Q: What chemical problem does this site pose for a binder?

A: The target, a CARD domain-containing protein from Percomorphaceae, offers a strongly acidic surface beside a greasy N-terminal tail. A nanobody has to find partners for the carboxylates while covering the nonpolar groups. The structures and outcomes here all come from computation, with no assay behind them.

Q: We start from these sequences, each numbered consecutively rather than by an antibody scheme.

Target: MFDMKGEGDLKKARSGFVGGISEPVVKSLLDKLLEKKVITDSERESVDTKQNREDKARLVIDTVRKKGEAASSDMIEVLCELDPSLCEHLGLE

Nanobody: EVQLVESGGGLVQTGDSLRLSCAASGSTSIFLQAAWFRQAPGKQRELVARVSLSGNTEYADFAKVRFTISRDTAKQTVYLQMSSLRPEDTAVYYCAVATSRGEYWGQGTQVTVSS

The two are predicted to dock like this:
């Protein structure tokens, strides 16, 4: 009934995600992904070591994609909650 | 583990309005998509309307003018406002949502429109 989104959709959206996400939304995304246990404390710390927004965005999306479909779908849900406009623009809804 | 409960159905007359509600419980997951479907006796289930988290809507042709889908994300509730009801709208109406974990369906609410 619905077209479910996953790892391949994040792959297609990667450059738009990196270019479009704000630093406050990246931080909120990391908080939510940690709460849902999609990422570990160590992975959160690794993202936090990046100096700029774009490198943080690259690391979080690549970390989640490598975990597979379920993690990728969880990230899409969280992103669309936090930034519905970006989610729509990326075709992730 | 999302549980959906429809309400607002009933017996009404041609020309009446009804508002269907769909309340979700059991999970904190956000609904990426929400929809109403209907199934009349002896017919296949058909889409009535769909709404995305960003507010984009899609309506079946029969619903475009007379029905409005909406959602309240804070309450995790989905609505279908039906106006100018006709006997051919008689059906069981189902709420459905999509999350990262899959699709979930309510048990349905009967709408009967008399002449």
């Amino acid at each position: 009934m619905f077209d479910m989104k996953g790892e391949g959709d994040l792959k297609k959206a990667r450059s738009g995600f990196v270019g479009g996400i704000s630093e406050p939304v990246v931080k909120s995304l990391l908080d939510k992904l940690l709460e849902k246990k999609v990422i570990t404390d160590s992975e959160r710390e690794s993202v936090d070591t990046k100096q700029n927004r774009e490198d943080k965005a690259r690391l979080v999306i690549d970390t989640v994609r490598k975990k597979g479909e379920a993690a990728s779908s969880d990230m899409i849900e969280v992103l669309c909650e936090l930034d519905p406009s970006l989610c729509e623009h990326l075709g992730l809804e | 583990e999302v549980q959906l409960v429809e309400s607002g159905g009933g017996l009404v007359q041609t020309g009446d309005s009804l508002r269907l509600s769909c309340a979700a419980s059991g999970s904190t997951s956000i609904f990426l998509q929400a929809a109403w479907f209907r199934q009349a006796p002896g017919k296949q289930r058909e889409l009535v309307a769909r709404v995305s988290l960003s507010g984009n809507t899609e309506y079946a042709d029969f619903a475009k003018v007379r029905f409005t889908i909406s959602r309240d994300t804070a309450k995790q509730t989905v609505y279908l406002q039906m106006s100018s009801l006709r006997p051919e709208d008689t059906a069981v109406y189902y709420c459905a949502v999509a999350t990262s974990r899959g699709e979930y369906w309510g048990q349905g609410t009967q709408v009967t429109v008399s002449s």

How do they meet?

A: The binder's CDR1, CDR3 and framework gather around target Met1 and Phe2. CDR3 also reaches target Asp74 and Glu77, while CDR2 hydrogen-bonds to Glu88 and Glu93. Every candidate makes substitutions in the binder and is compared with the incumbent, the best design so far.

Q: What comes of valine in place of Ile30, asparagine in place of Gln33 and valine in place of Ala34 in CDR1, with leucine in place of Ser100 in CDR3?

A: The candidate ranks far lower and has no reliable pose. In the incumbent, Ile30 lies against target Glu77 and Glu81, Gln33 rests on Phe2, and Ala34 grazes it. Ser100 hydrogen-bonds to target Asp74 and Glu77, which leucine's side chain cannot do, but no single substitution can be blamed.

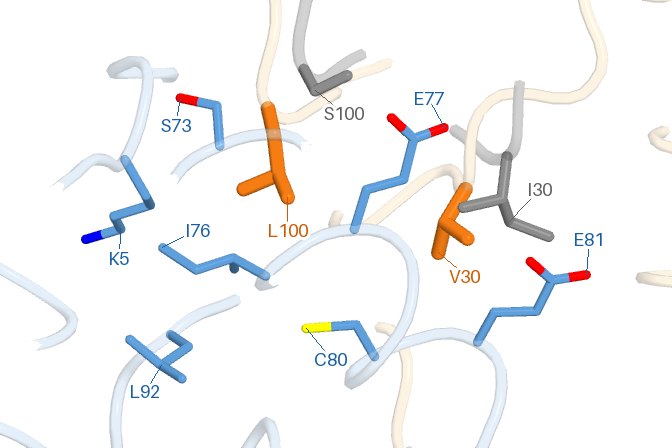
Leucine in place of Ser100 and valine in place of Ile30 near target Lys5, Glu77 and Glu81, with old side chains gray, new ones orange and target residues blue. Throughout, dashed lines are the polar contacts of just the one model drawn; only those that persist from model to model count as bonds in the text.

Q: And aspartate in place of Ser54, in CDR2?

A: Predicted binding is greatly reduced, and the placement becomes uncertain. Ser54 sits against target Glu88 and hydrogen-bonds to Glu93 through both backbone and side chain. Aspartate probably suffers from losing that small hydroxyl donor, and may add charge repulsion.

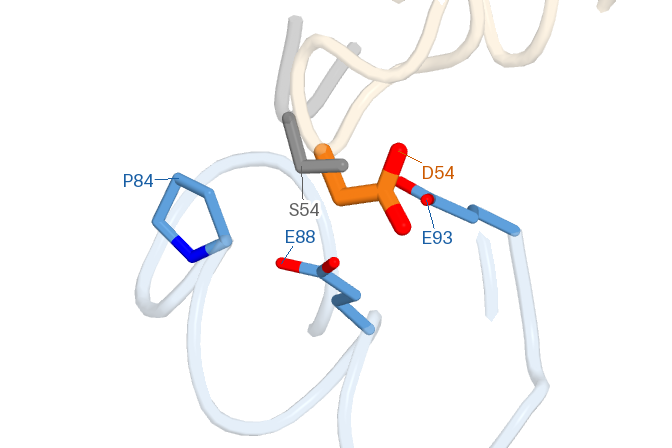
Aspartate in place of Ser54, overlaid on the incumbent's pose, with target Pro84, Glu88 and Glu93.

Q: Suppose we combine phenylalanine in place of Leu32, isoleucine in place of Leu53, threonine in place of Asn56 and tyrosine in place of Gly102?

A: This set, spanning all three CDRs, is computed to be unfavorable. The incumbent's two leucines cover target Cys80, Asn56 hydrogen-bonds to Glu88 and Glu93, and Gly102 brushes Met4. With no dependable pose for the candidate, the cause stays open.

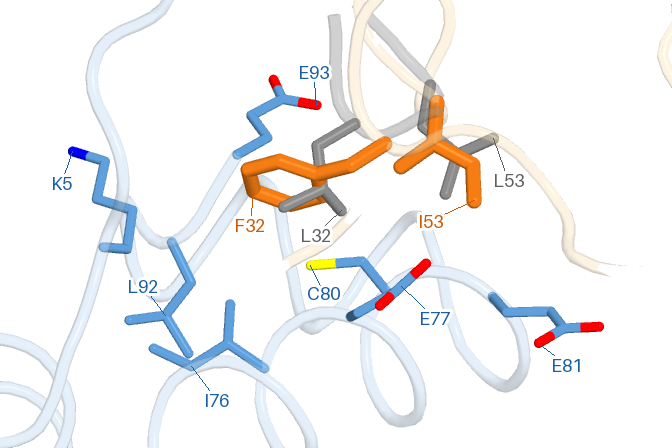
Phenylalanine in place of Leu32 and isoleucine in place of Leu53, near target Ile76, Cys80 and Glu93.

Q: How does histidine in place of Ser54 fare?

A: It is expected to reduce affinity sharply, and no convincing arrangement emerges. Histidine can donate hydrogen bonds, but its ring may not fit where serine's hydroxyl meets target Glu93. Aspartate's charge is therefore unlikely to be the whole story.

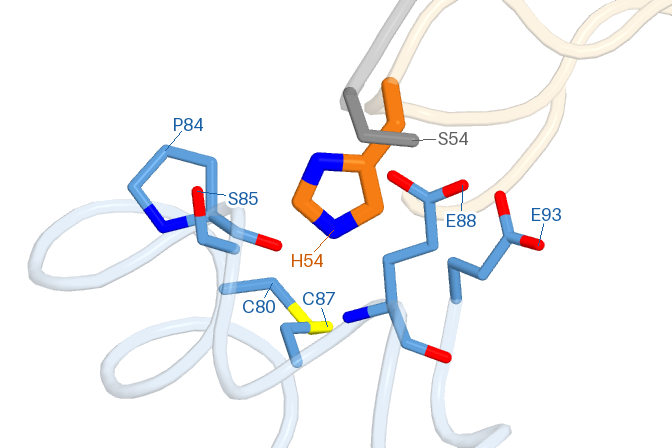
Histidine in place of Ser54, with target Pro84, Glu88 and Glu93.

Q: What about tyrosine in place of Glu103, in CDR3?

A: It ranks far below the incumbent, without a settled pose. Glu103 lies along target Met1 and Phe2 and hydrogen-bonds to their backbone. A flexible carboxylate suits exposed backbone NH groups, and a rigid aromatic ring presumably cannot reproduce that arrangement.

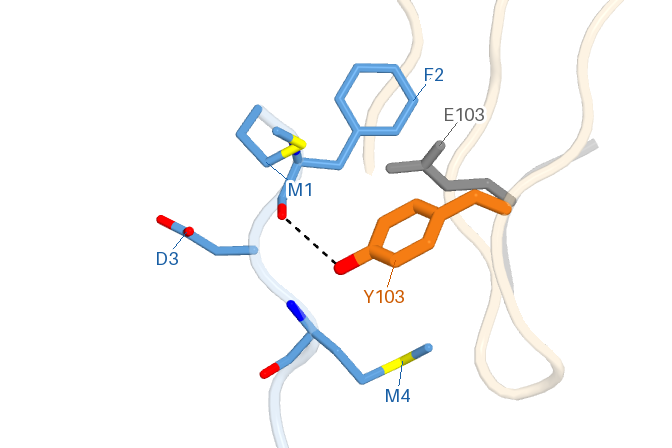
Tyrosine in place of Glu103, beside target Met1, Phe2, Asp3 and Met4.

Q: And tyrosine in place of Ser29, in CDR1?

A: Predicted binding is essentially unchanged. Serine only skims target Glu77, whereas tyrosine packs against it. The position seems to have room for a ring but little use for one. The starting design remains the incumbent.

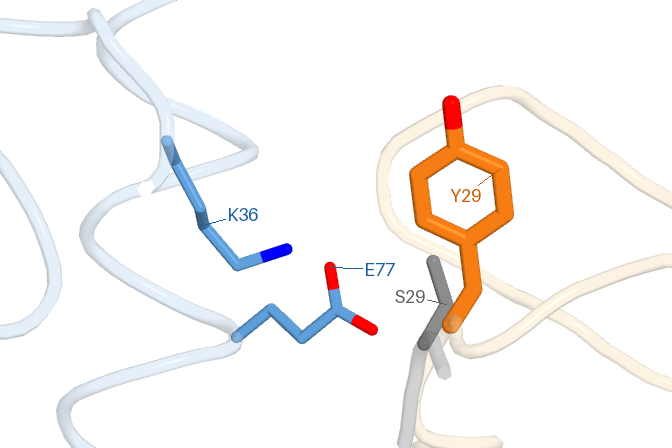
Tyrosine in place of Ser29, with target Lys36 and Glu77.

Q: What does valine in place of Leu53 do in CDR2?

A: Predicted binding is greatly improved, and this becomes the incumbent. Leucine presses on target Cys80, while valine lightly touches Cys80, Pro84, Cys87 and Glu93. The shorter nonpolar side chain may let the loop settle more comfortably, though such faint contacts hardly explain the size of the gain.

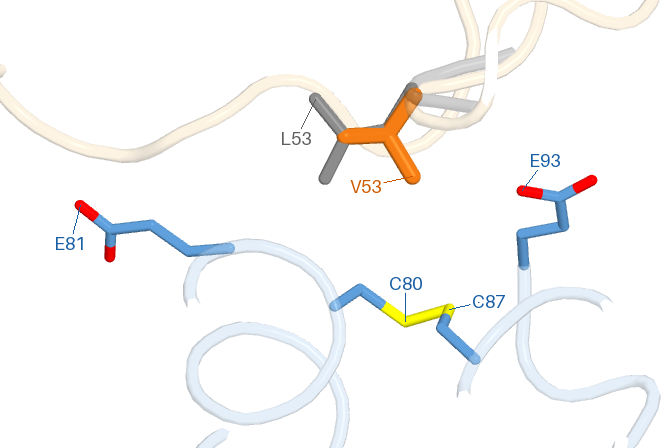
Valine in place of Leu53, among target Cys80, Glu81, Cys87 and Glu93.

Q: Then glutamine in place of Gly102, in CDR3?

A: The substitution is computed to be favorable and joins Val53 in the incumbent. Like glycine, glutamine merely brushes target Met4, so the differences lie elsewhere. Binder Ser100 gives up its hydrogen bond to target Asp74 but gains bonds to the backbones of Lys5 and Ser73, and binder Leu32 now meets target Glu93. Replacing a flexible glycine may favor a better loop shape.

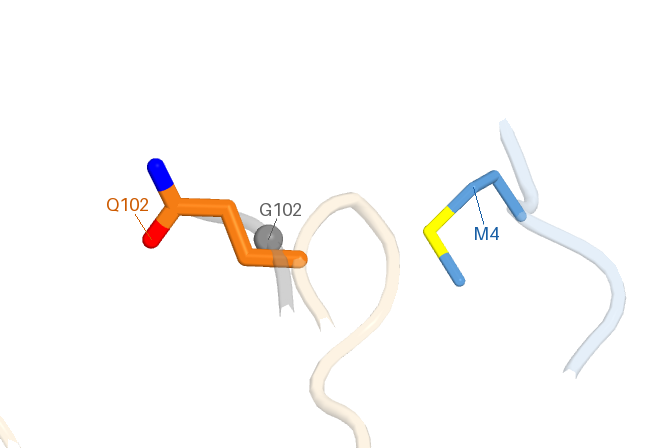
Glutamine in place of Gly102, with target Met4.

Q: How about phenylalanine in place of Ser52, in CDR2?

A: That candidate ranks lower. Serine both touches and hydrogen-bonds to target Glu93, while phenylalanine keeps only the packing. Binder Gln33 also loses contact with Glu93. In this background, the ring apparently does not repay the missing bond.

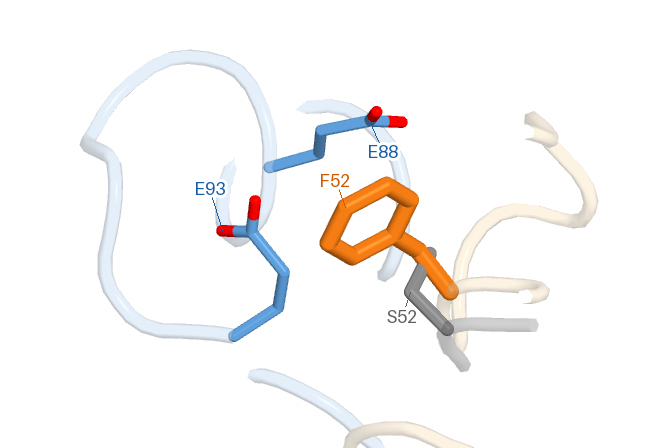
Phenylalanine in place of Ser52, near target Glu88 and Glu93.

Q: And tyrosine in place of Ile30, in CDR1?

A: It is expected to reduce affinity. Tyrosine keeps isoleucine's contacts with target Glu77 and Glu81, reaches Val78 and adds a hydrogen bond to Glu81. However, binder Arg101 loses its bond to the backbone of target Ala70. The larger ring may shift the binder at a cost that outweighs the local gains.

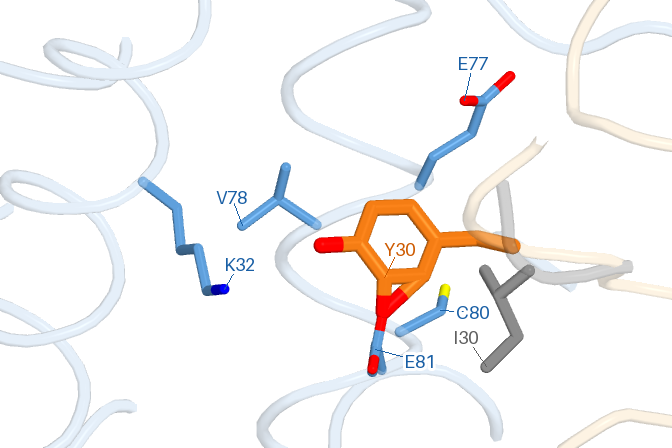
Tyrosine in place of Ile30, with target Glu77, Val78 and Glu81.

Q: What happens with asparagine in place of Ser54?

A: The change is computed to be strongly unfavorable, and the pose is unreliable. Serine here nestles against target Pro84 and Glu88 while bonding to Glu93. Even a neutral donor does not replace it, which suggests that serine's small size and hydroxyl geometry matter.

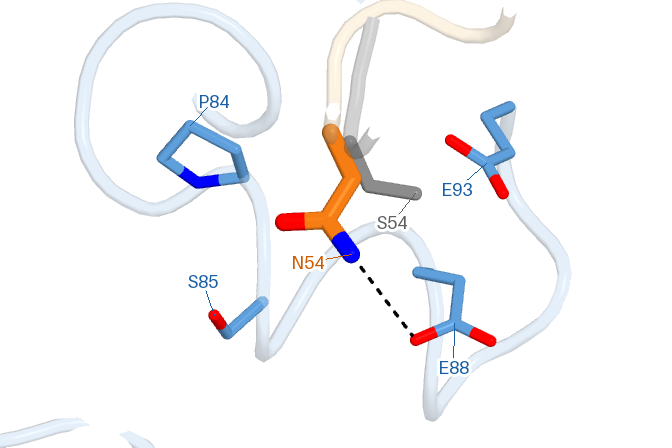
Asparagine in place of Ser54, near target Pro84, Glu88 and Glu93.

Q: Consider valine in place of Ile30, arginine in place of Gln33, arginine in place of Val53 and aspartate in place of Thr99. How do they do together?

A: They rank far lower, with no trustworthy docking. In the incumbent, Ile30 meets target Glu77 and Glu81, Gln33 meets Phe2 and Glu93, Val53 skims the Cys80 patch, and CDR3's Thr99 grazes Met4 and Glu77. Arginine might seem suited to an acidic target, but two long side chains could crowd the interface, and aspartate could repel Glu77. These effects cannot be separated.

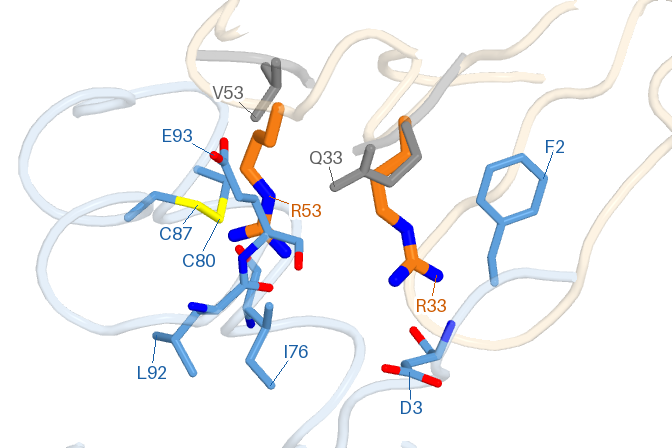
Arginine in place of both Gln33 and Val53, overlaid on the incumbent's pose, with target Phe2, Cys80 and Glu93.

Q: What of lysine in place of Ala34, glycine in place of Ala35, phenylalanine in place of Ser52 and alanine in place of Ser100?

A: This combination is expected to enhance affinity, and all four enter the incumbent. In CDR1, position 34 has no steady target contact before or after. Gly35 gives up alanine's contact with target Phe2, which framework Phe37 now touches. Phe52 again rests on target Glu93 without a hydrogen bond, and binder Val53 packs against target Cys80.

Ala100 loses serine's hydroxyl bonds, but keeps its backbone bonds to target Lys5 and Glu77 and packs against both and Ser73. None of the four can take the credit. Since Phe52 alone ranks lower, it is either helped by its companions or carried despite a cost.

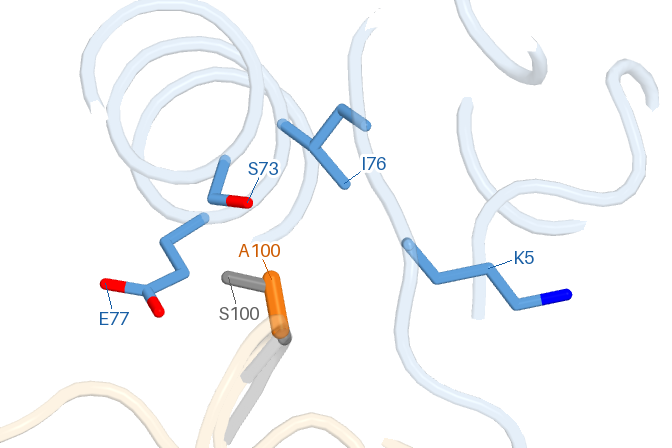
Alanine in place of Ser100, with target Lys5, Ser73, Ile76 and Glu77.

Q: And aspartate in place of Glu103?

A: Predicted binding is reduced. Both side chains touch target Phe2, but the hydrogen bond moves from the backbone of Phe2 to that of Met1. With the charge preserved and tyrosine also ranking lower, glutamate's combination of reach and carboxylate seems to be what counts.

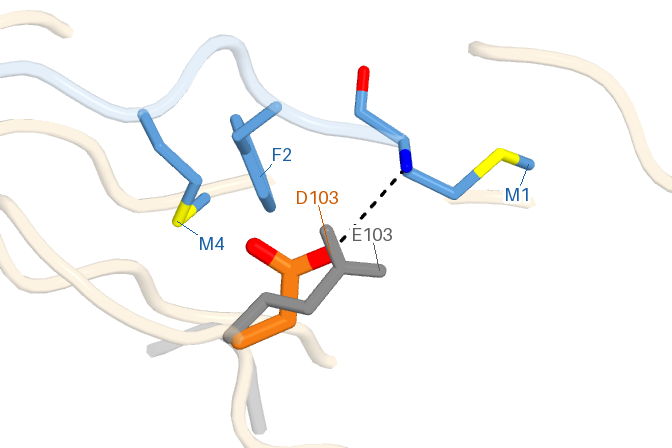
Aspartate in place of Glu103, beside target Met1, Phe2 and Met4.

Q: What follows from isoleucine in place of Thr99, in CDR3?

A: The candidate ranks much lower. Threonine grazes target Met4 and Glu77, and isoleucine only Glu77. Farther away, binder Leu32 loses target Glu93 and binder Val53 no longer packs on Cys80. Threonine's small polar side chain may support the loop's fit despite making so little contact itself.

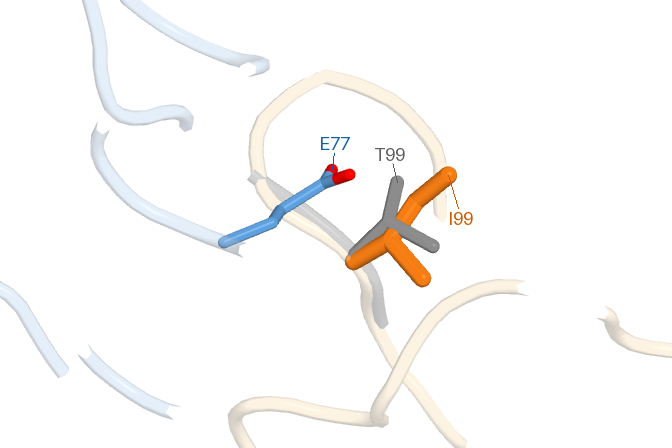
Isoleucine in place of Thr99, with target Glu77.

Q: And isoleucine in place of Gln33, in CDR1?

A: It is computed to be highly unfavorable. Isoleucine keeps the contact with target Phe2 and adds Glu93, and binder Glu103 gains target Met1, but binder Val53 loses its packing on Cys80. A branched, greasy side chain may fit less well than glutamine between a ring and a carboxylate, although the contacts do not account for so large a drop.

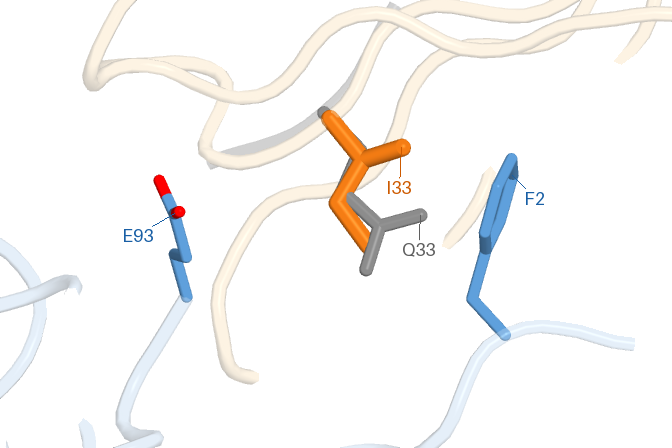
Isoleucine in place of Gln33, with target Phe2 and Glu93.

Q: Which design comes out best overall?

A: The one carrying Lys34, Gly35, Phe52, Val53, Ala100 and Gln102. It ranks far higher than the start, and its interface is predicted with confidence.

Its sequence: EVQLVESGGGLVQTGDSLRLSCAASGSTSIFLQKGWFRQAPGKQRELVARVFVSGNTEYADFAKVRFTISRDTAKQTVYLQMSSLRPEDTAVYYCAVATARQEYWGQGTQVTVSS

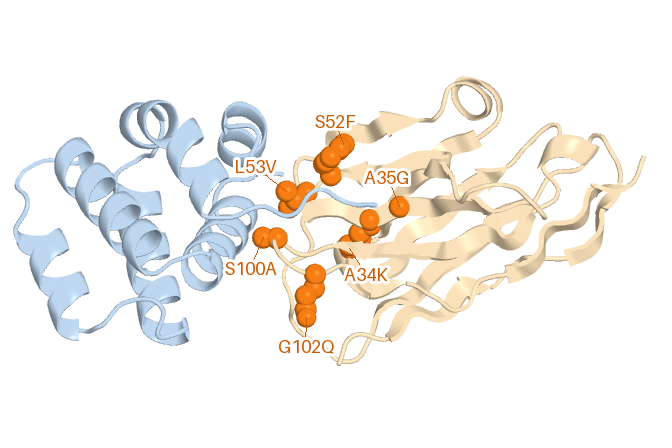
The final complex, with the target pale blue, the binder pale orange and side chains that differ from the start as orange spheres.

Q: So what does this target want from a binder?

A: The predictions favor enclosing target Met1 and Phe2 with binder Gln33, Phe37, Ala96, Ala98 and Trp105, with Glu103 reaching the tail's backbone. On the acidic surface, they favor Ser54 bonding to target Glu93, and the best design retains Asn56 against Glu88 and Arg101's salt bridge to Asp74, though neither is tested alone.

Around target Cys80, compact Val53 is preferred, alongside binder Leu32. Near target Glu77, the favored arrangement has binder Ile30, Thr99 and a small residue at 100 whose backbone bonds to the target, with glutamine at 102 apparently helping indirectly.

The predictions argue against larger side chains at binder position 54, a shorter or aromatic one at 103, tyrosine at 30, and isoleucine at 33 or 99. They favor small, well-placed side chains that preserve the overall fit over bulk that merely adds a contact.